# Fitting a nanobody to a Clostridium pyruvate kinase sequence

A surface that mixes greasy side chains with charged ones poses two problems for a binder. Nonpolar groups must be covered by something of matching shape, and polar groups that lose their water need new partners. The target here, a Clostridium pyruvate kinase sequence that may represent a single domain, presented such a mixture across helices, strands and loops.

Target sequence: MSEKYIIDRVEGTFAIVENEAGEMQEIPLKNIKGEFKEGDILVKVNEYFEIDVISTLKRKSQIKSDMEDMWRE

Starting nanobody: QVQLVESGGGLVQPGGSLRLSCAASGFTLSDYHLTWVRQAPGKGPEWIATIASTGATAYADSTKGRFTISRDNAKNTLYLQMTSLKPEDTALYYCARVELIRGRGFILPYRGPGTQVTVSS

A model of the two together, with the target as the first chain:
């Protein structure tokens, strides 16, 4: 079971993320693959982090405003 | 051209079951993330379930394990098996293809016309 991290914000060359215990930590942006936004969920894969698509979609889809934003268009 | 067409809806009594189908054309269904969304009159869209291209699935808490998303890649078709249906499940059910757009995030731009499910005694 892989630990997941919620992106809180970006500061300089680091993403500030919240782990499952609610603790904040820093991840260098160069260690994150692909595009991401605040609120996305990361998972560690070997030496890098990437977006956990299914977890991110579930989280956003359960939030009314985010679901409406994804549905708009 | 990308096209999604839902079917299998209808009028059903509480406690009943239905299987919705979503026929995809113009793309290979297993290459994409796909989702079911429903919308009842006067309400916003409600996410139901997603199946990722990898086959991983996620479900809304509101279905309480009553609904199952699946796909048949040979038929290029997505399914939603619904059981223990309740009046609050009454809605227009859509399937949609998930897109991740740089700068925008996840959006649901390709969807079908929907299939109506009505649960009433």

All structures and binding outcomes were computational predictions, and none was measured. Each round altered the template, meaning the best design so far. Residues are numbered sequentially along each chain, not by an antibody scheme.

## Round 1: F106->R

F106, in the binder's CDR3 loop, rested against target residues V53, T56, L57 and M70. With arginine there, the design came out far behind in the prediction. No reliable binding pose emerged, probably because a charge was poorly tolerated in this largely nonpolar patch.

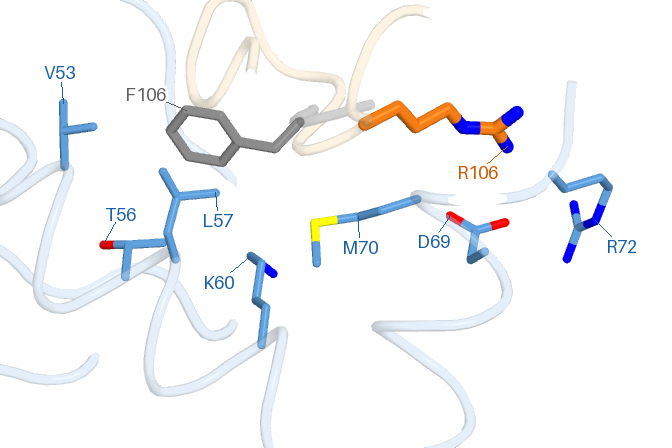
F106->R laid onto the template's pose near target V53, T56, L57 and M70, with the old side chain gray, the new one orange and target residues blue. Dashes in these pictures mark polar contacts in a single prediction; the text follows the consensus of the predictions, so the two can differ.

## Round 2: A96->Y

At the base of CDR3, A96 only grazed target W71. Tyrosine proved far inferior by the score, and the complex could not be modelled with confidence. There may have been no room for a large ring beside the tryptophan.

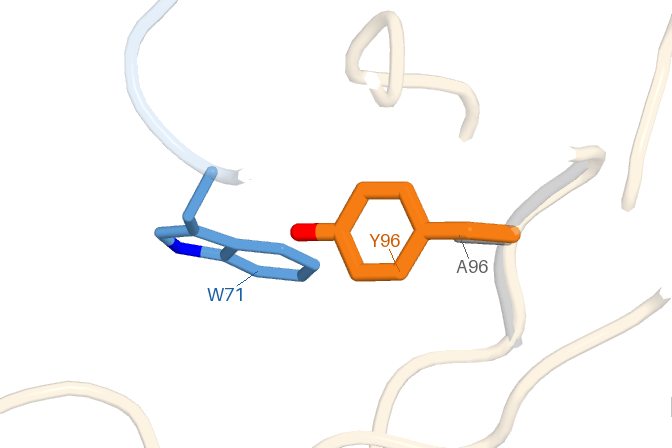
A96->Y laid onto the template's pose beside target W71.

## Round 3: F106->L

Leucine next replaced the CDR3 phenylalanine that lay against target V53, T56, L57 and M70. This substitution was predicted to strengthen binding and entered the template.

L106 kept the first three contacts, though not the one with target M70 in this model. Elsewhere, binder L100 reached target I51, and binder T50 moved from target I54 to L57. Binder A58 left target K58, and binder R104 lost a backbone hydrogen bond to target K37. The patch apparently suited a nonpolar side chain without needing a ring.

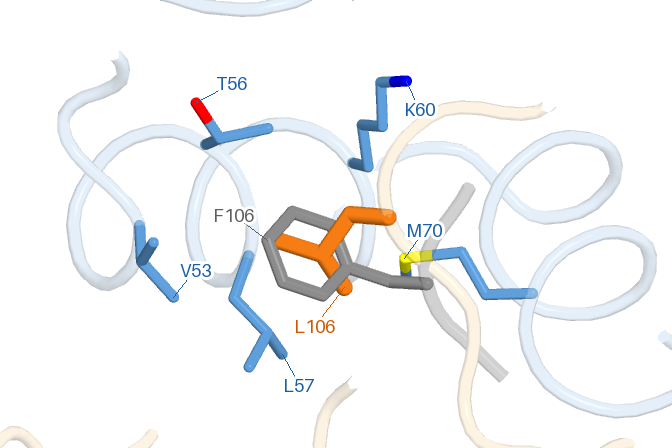
F106->L with target V53, T56, L57 and M70.

## Round 4: L100->Y/L108->F

Two CDR3 leucines became aromatic together. L100 had touched target I51, while L108 had leaned on target W71 and shared a backbone hydrogen bond with M70. The pair came out ahead in the prediction, and both were carried forward.

Y100 lay against target E35, F36 and D40, hydrogen bonding to D40 and the backbone of K37. F108 retained the backbone bond and covered target L57, M70 and W71. New polar partners and broader nonpolar cover were both plausible benefits, but this round could not separate them.

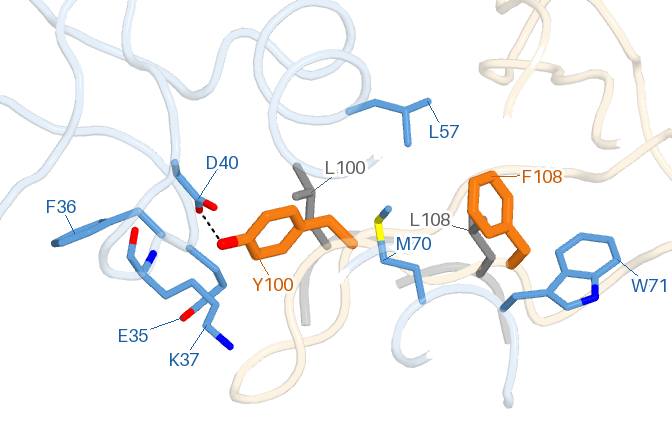
L100->Y/L108->F with target E35, F36, K37, D40, L57, M70 and W71.

## Round 5: T50->V

In CDR2, T50 sat against I54 and L57 of a target helix. Valine was superior by the score and joined the template.

It touched the same two residues, so exchanging a hydroxyl for a methyl probably matched their hydrocarbon surfaces better. Binder V98 also gained contact with target L57, and binder G103 formed a backbone hydrogen bond to target E35. Less favorably, binder Y100 left target F36, and binder K64 approached the similarly charged target K58.

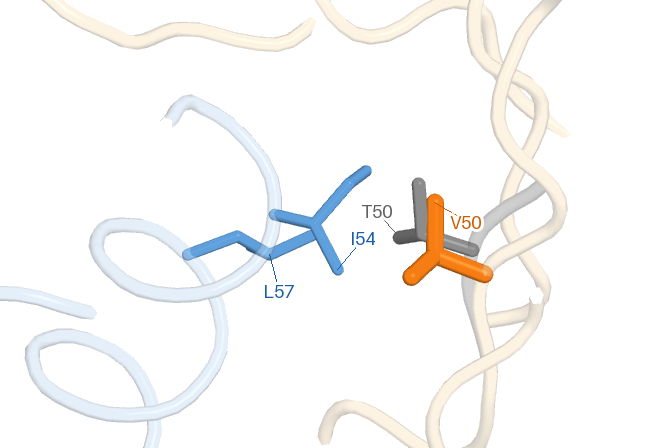
T50->V with target I54 and L57.

## Round 6: F108->Q

Binder F108 now contacted target L57, M67, M70 and W71. Glutamine in its place was predicted to weaken binding greatly. The variant found no dependable pose, suggesting that a polar amide could not stand in for a ring among these hydrophobic residues.

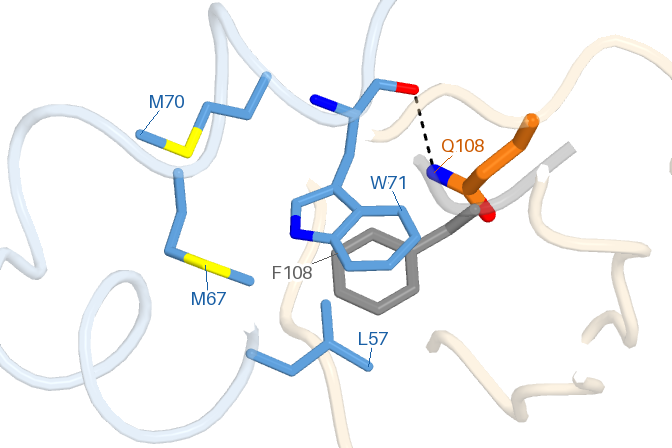
F108->Q with target L57, M67, M70 and W71.

## Round 7: R102->K

R102 of CDR3 had formed a salt bridge with target E35 in the starting design, but only brushed it in the template. Lysine left the prediction essentially unchanged and was not adopted. Its contact was equally marginal, consistent with a position at the rim of the interface.

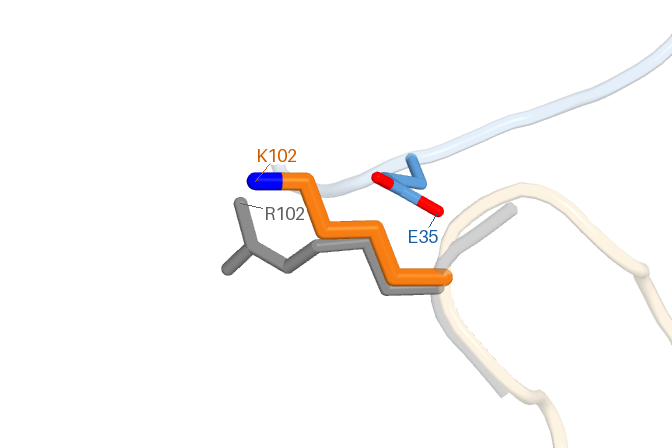
R102->K with target E35.

## Round 8: Y100->F

This substitution removed the hydroxyl from binder Y100, which hydrogen bonded to target D40 and the K37 backbone while resting on D40 and I51. The variant fell far behind in the prediction.

F100 made neither bond and lay against target I51 and V53. Binder Y59 also lost its backbone hydrogen bond to target K58. The hydroxyl had probably anchored the ring at the polar edge of the site.

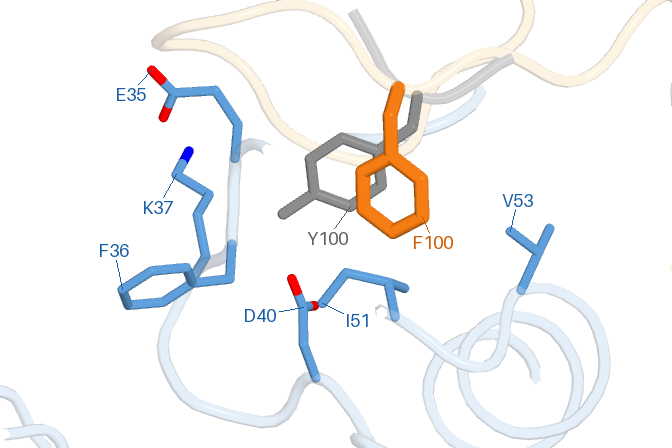
Y100->F with target K37, D40, I51 and V53.

## Round 9: R102->Q

Glutamine removed the charge of binder R102, which lay just within reach of target E35. By the score the two designs were about level, and arginine stayed. Q102 likewise only grazed the glutamate, so the charge seemed to contribute little.

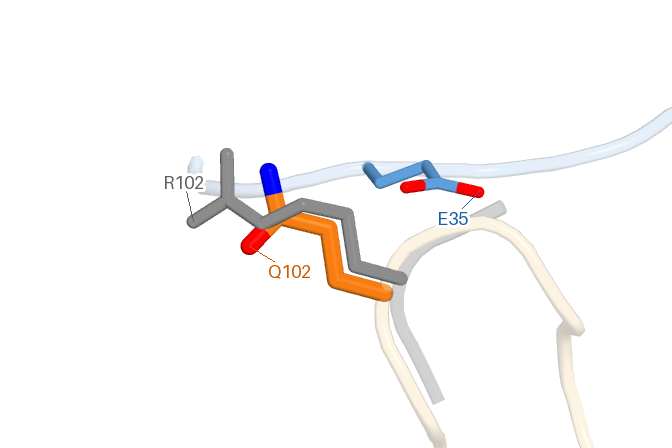
R102->Q with target E35.

## Round 10: F108->V

Valine replaced the binder ring that spanned target L57, M67, M70 and W71. The result was far inferior by the score. V108 preserved the backbone bond to target M70, but its packing shrank to W71 alone. Although nonpolar, it was presumably too short to fill the space.

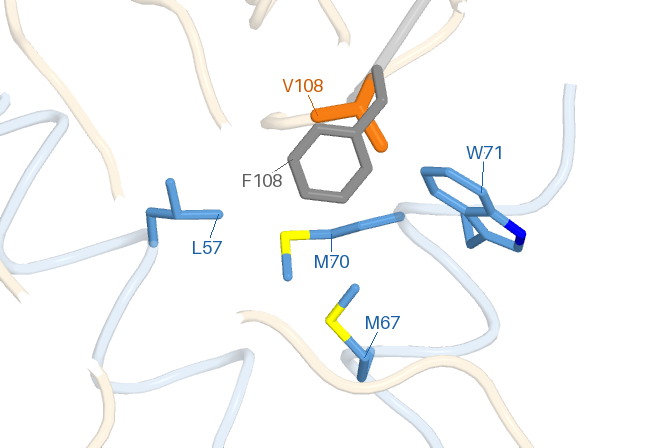
F108->V with target L57, M67, M70 and W71.

## Round 11: Y100->N

Binder Y100, the partner of target K37, D40 and I51, was changed to asparagine. Predicted binding weakened. N100 hydrogen bonded to the backbone of target E35 instead, and its short side chain probably could not reach tyrosine's partners.

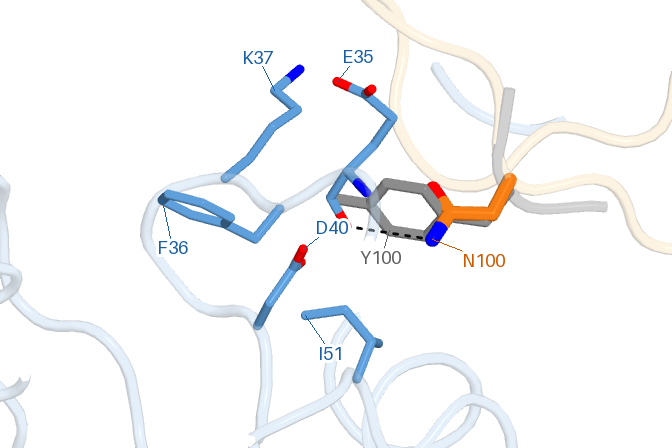
Y100->N with target E35, K37, D40 and I51.

## Round 12: Y100->L

The original leucine returned in place of binder Y100, which hydrogen bonded to target K37 and D40. This design came out behind in the prediction.

L100 touched only target I51, and binder R104 lost a salt bridge with target D69. The reversal indicated that tyrosine had value of its own, probably through hydrogen bonds that no replacement reproduced. The contacts did not explain why phenylalanine had cost more than leucine or asparagine.

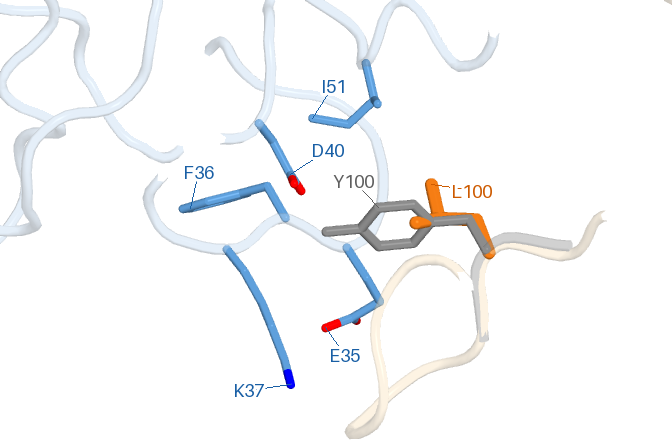
Y100->L with target K37, D40 and I51.

## Round 13: A58->Q/F108->I

A58 in CDR2 scarcely met target I54, whereas F108 in CDR3 engaged target L57, M67, M70 and W71. Changing them to glutamine and isoleucine was predicted to weaken binding sharply.

Q58 nevertheless hydrogen bonded to the target backbone at I51, V53 and I54. I108 kept the ring's partners except target M67. Added hydrogen bonds thus did not guarantee a gain, although this round alone could not assign the loss to either substitution.

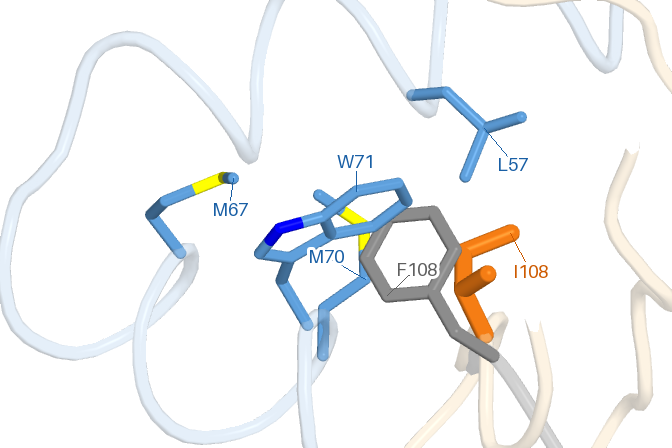
The F108->I substitution with target L57, M67, M70 and W71.

## Round 14: F108->I

Isoleucine was then tried alone at binder position 108, where the ring met target L57, M67, M70 and W71. It was inferior by the score, though less so than the preceding pair, suggesting that binder Q58 had added to that loss.

I108 touched all four residues and made backbone hydrogen bonds with target M70 and R72, so its own contacts did not explain the decline. A flat ring may have filled the space better. Nearby, binder V98 lost target L57 and binder Y100 lost target I51.

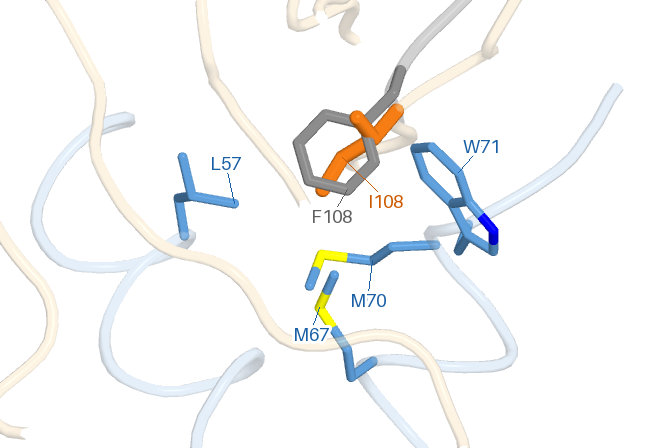
F108->I with target L57, M67, M70 and W71.

## Round 15: A52->F

The small CDR2 residue A52 sat against target I54. Phenylalanine put the design behind in the prediction. The ring reached both V53 and I54 of the target, but binder H33 and V50 lost their respective contacts with those residues. Its bulk may have disturbed neighbors that already fitted.

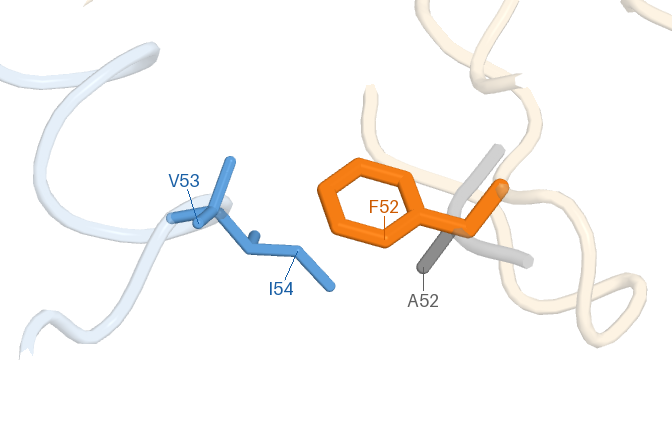
A52->F with target V53 and I54.

## Round 16: I101->N

I101 in CDR3 made only glancing contact with target E35. Asparagine made no appreciable difference to the score and was not kept. N101 had no consistent target partner. A few neighboring contacts also disappeared, yet this side chain seemed to matter little.

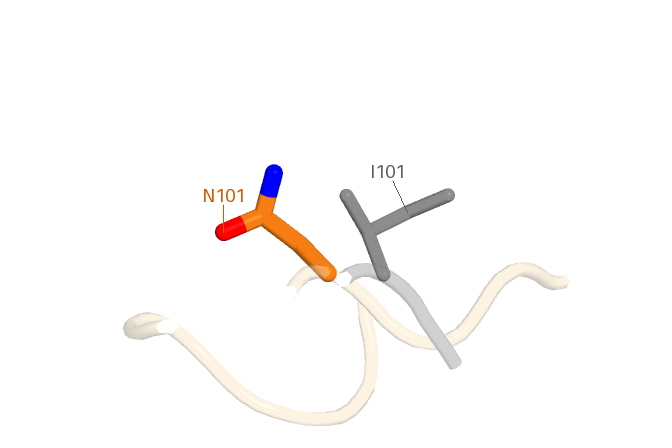
I101->N, with no target residue close enough to be drawn.

## Round 17: G105->Q

G105 in CDR3 lightly touched target K37. With glutamine, the design came out far behind in the prediction.

Q105 grazed target E73, which binder I107 now also contacted, while binder Y100 lost its hydrogen bond to the target K37 backbone. Glycine permits backbone angles that other residues resist, so replacing it may have reshaped the loop.

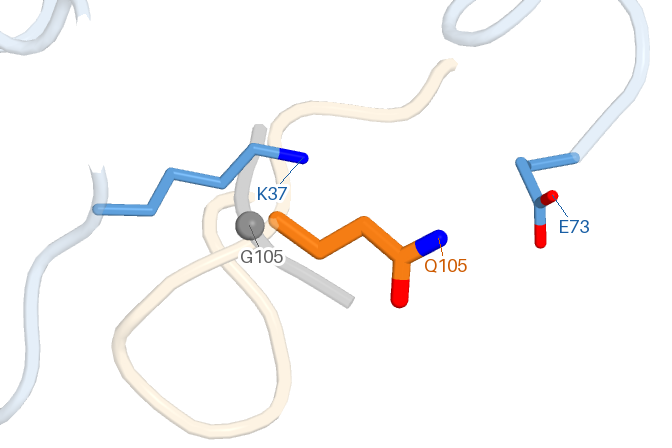
G105->Q with target K37 and E73.

## The resulting design: T50->V/L100->Y/F106->L/L108->F

The template established in round 5 was the best overall. It came out far ahead of the starting nanobody in the prediction, and its interface was modelled with moderate confidence.

Final sequence: QVQLVESGGGLVQPGGSLRLSCAASGFTLSDYHLTWVRQAPGKGPEWIAVIASTGATAYADSTKGRFTISRDNAKNTLYLQMTSLKPEDTALYYCARVEYIRGRGLIFPYRGPGTQVTVSS

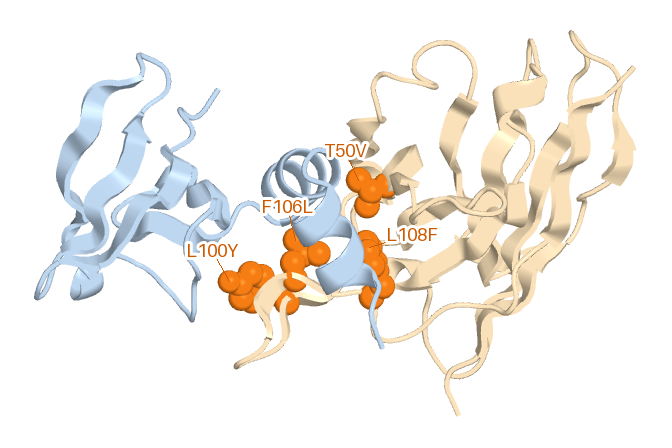
The whole final complex, with the target pale blue, the binder pale orange and the side chains that differ from the start as orange spheres.

## What this target wanted from a binder

The predictions favored closely fitted nonpolar side chains against the target helices. On the binder, these were valine at 50 against target I54 and L57, leucine at 106 against target V53, T56, L57 and M70, and phenylalanine at 108 among target L57, M67, M70 and W71. Binder framework residues V37, P45, W47, Y94 and R111 added cover around target M67 and W71, but were never varied.

At the polar edge, the predictions favored tyrosine at binder position 100, with hydrogen bonds to target D40 and the K37 backbone. Binder positions 101 and 102 tolerated the substitutions tried.

The predictions disfavored arginine at binder position 106, polar or smaller branched side chains at 108, loss of the hydroxyl at 100, and added bulk at the binder's A52, A96 and G105.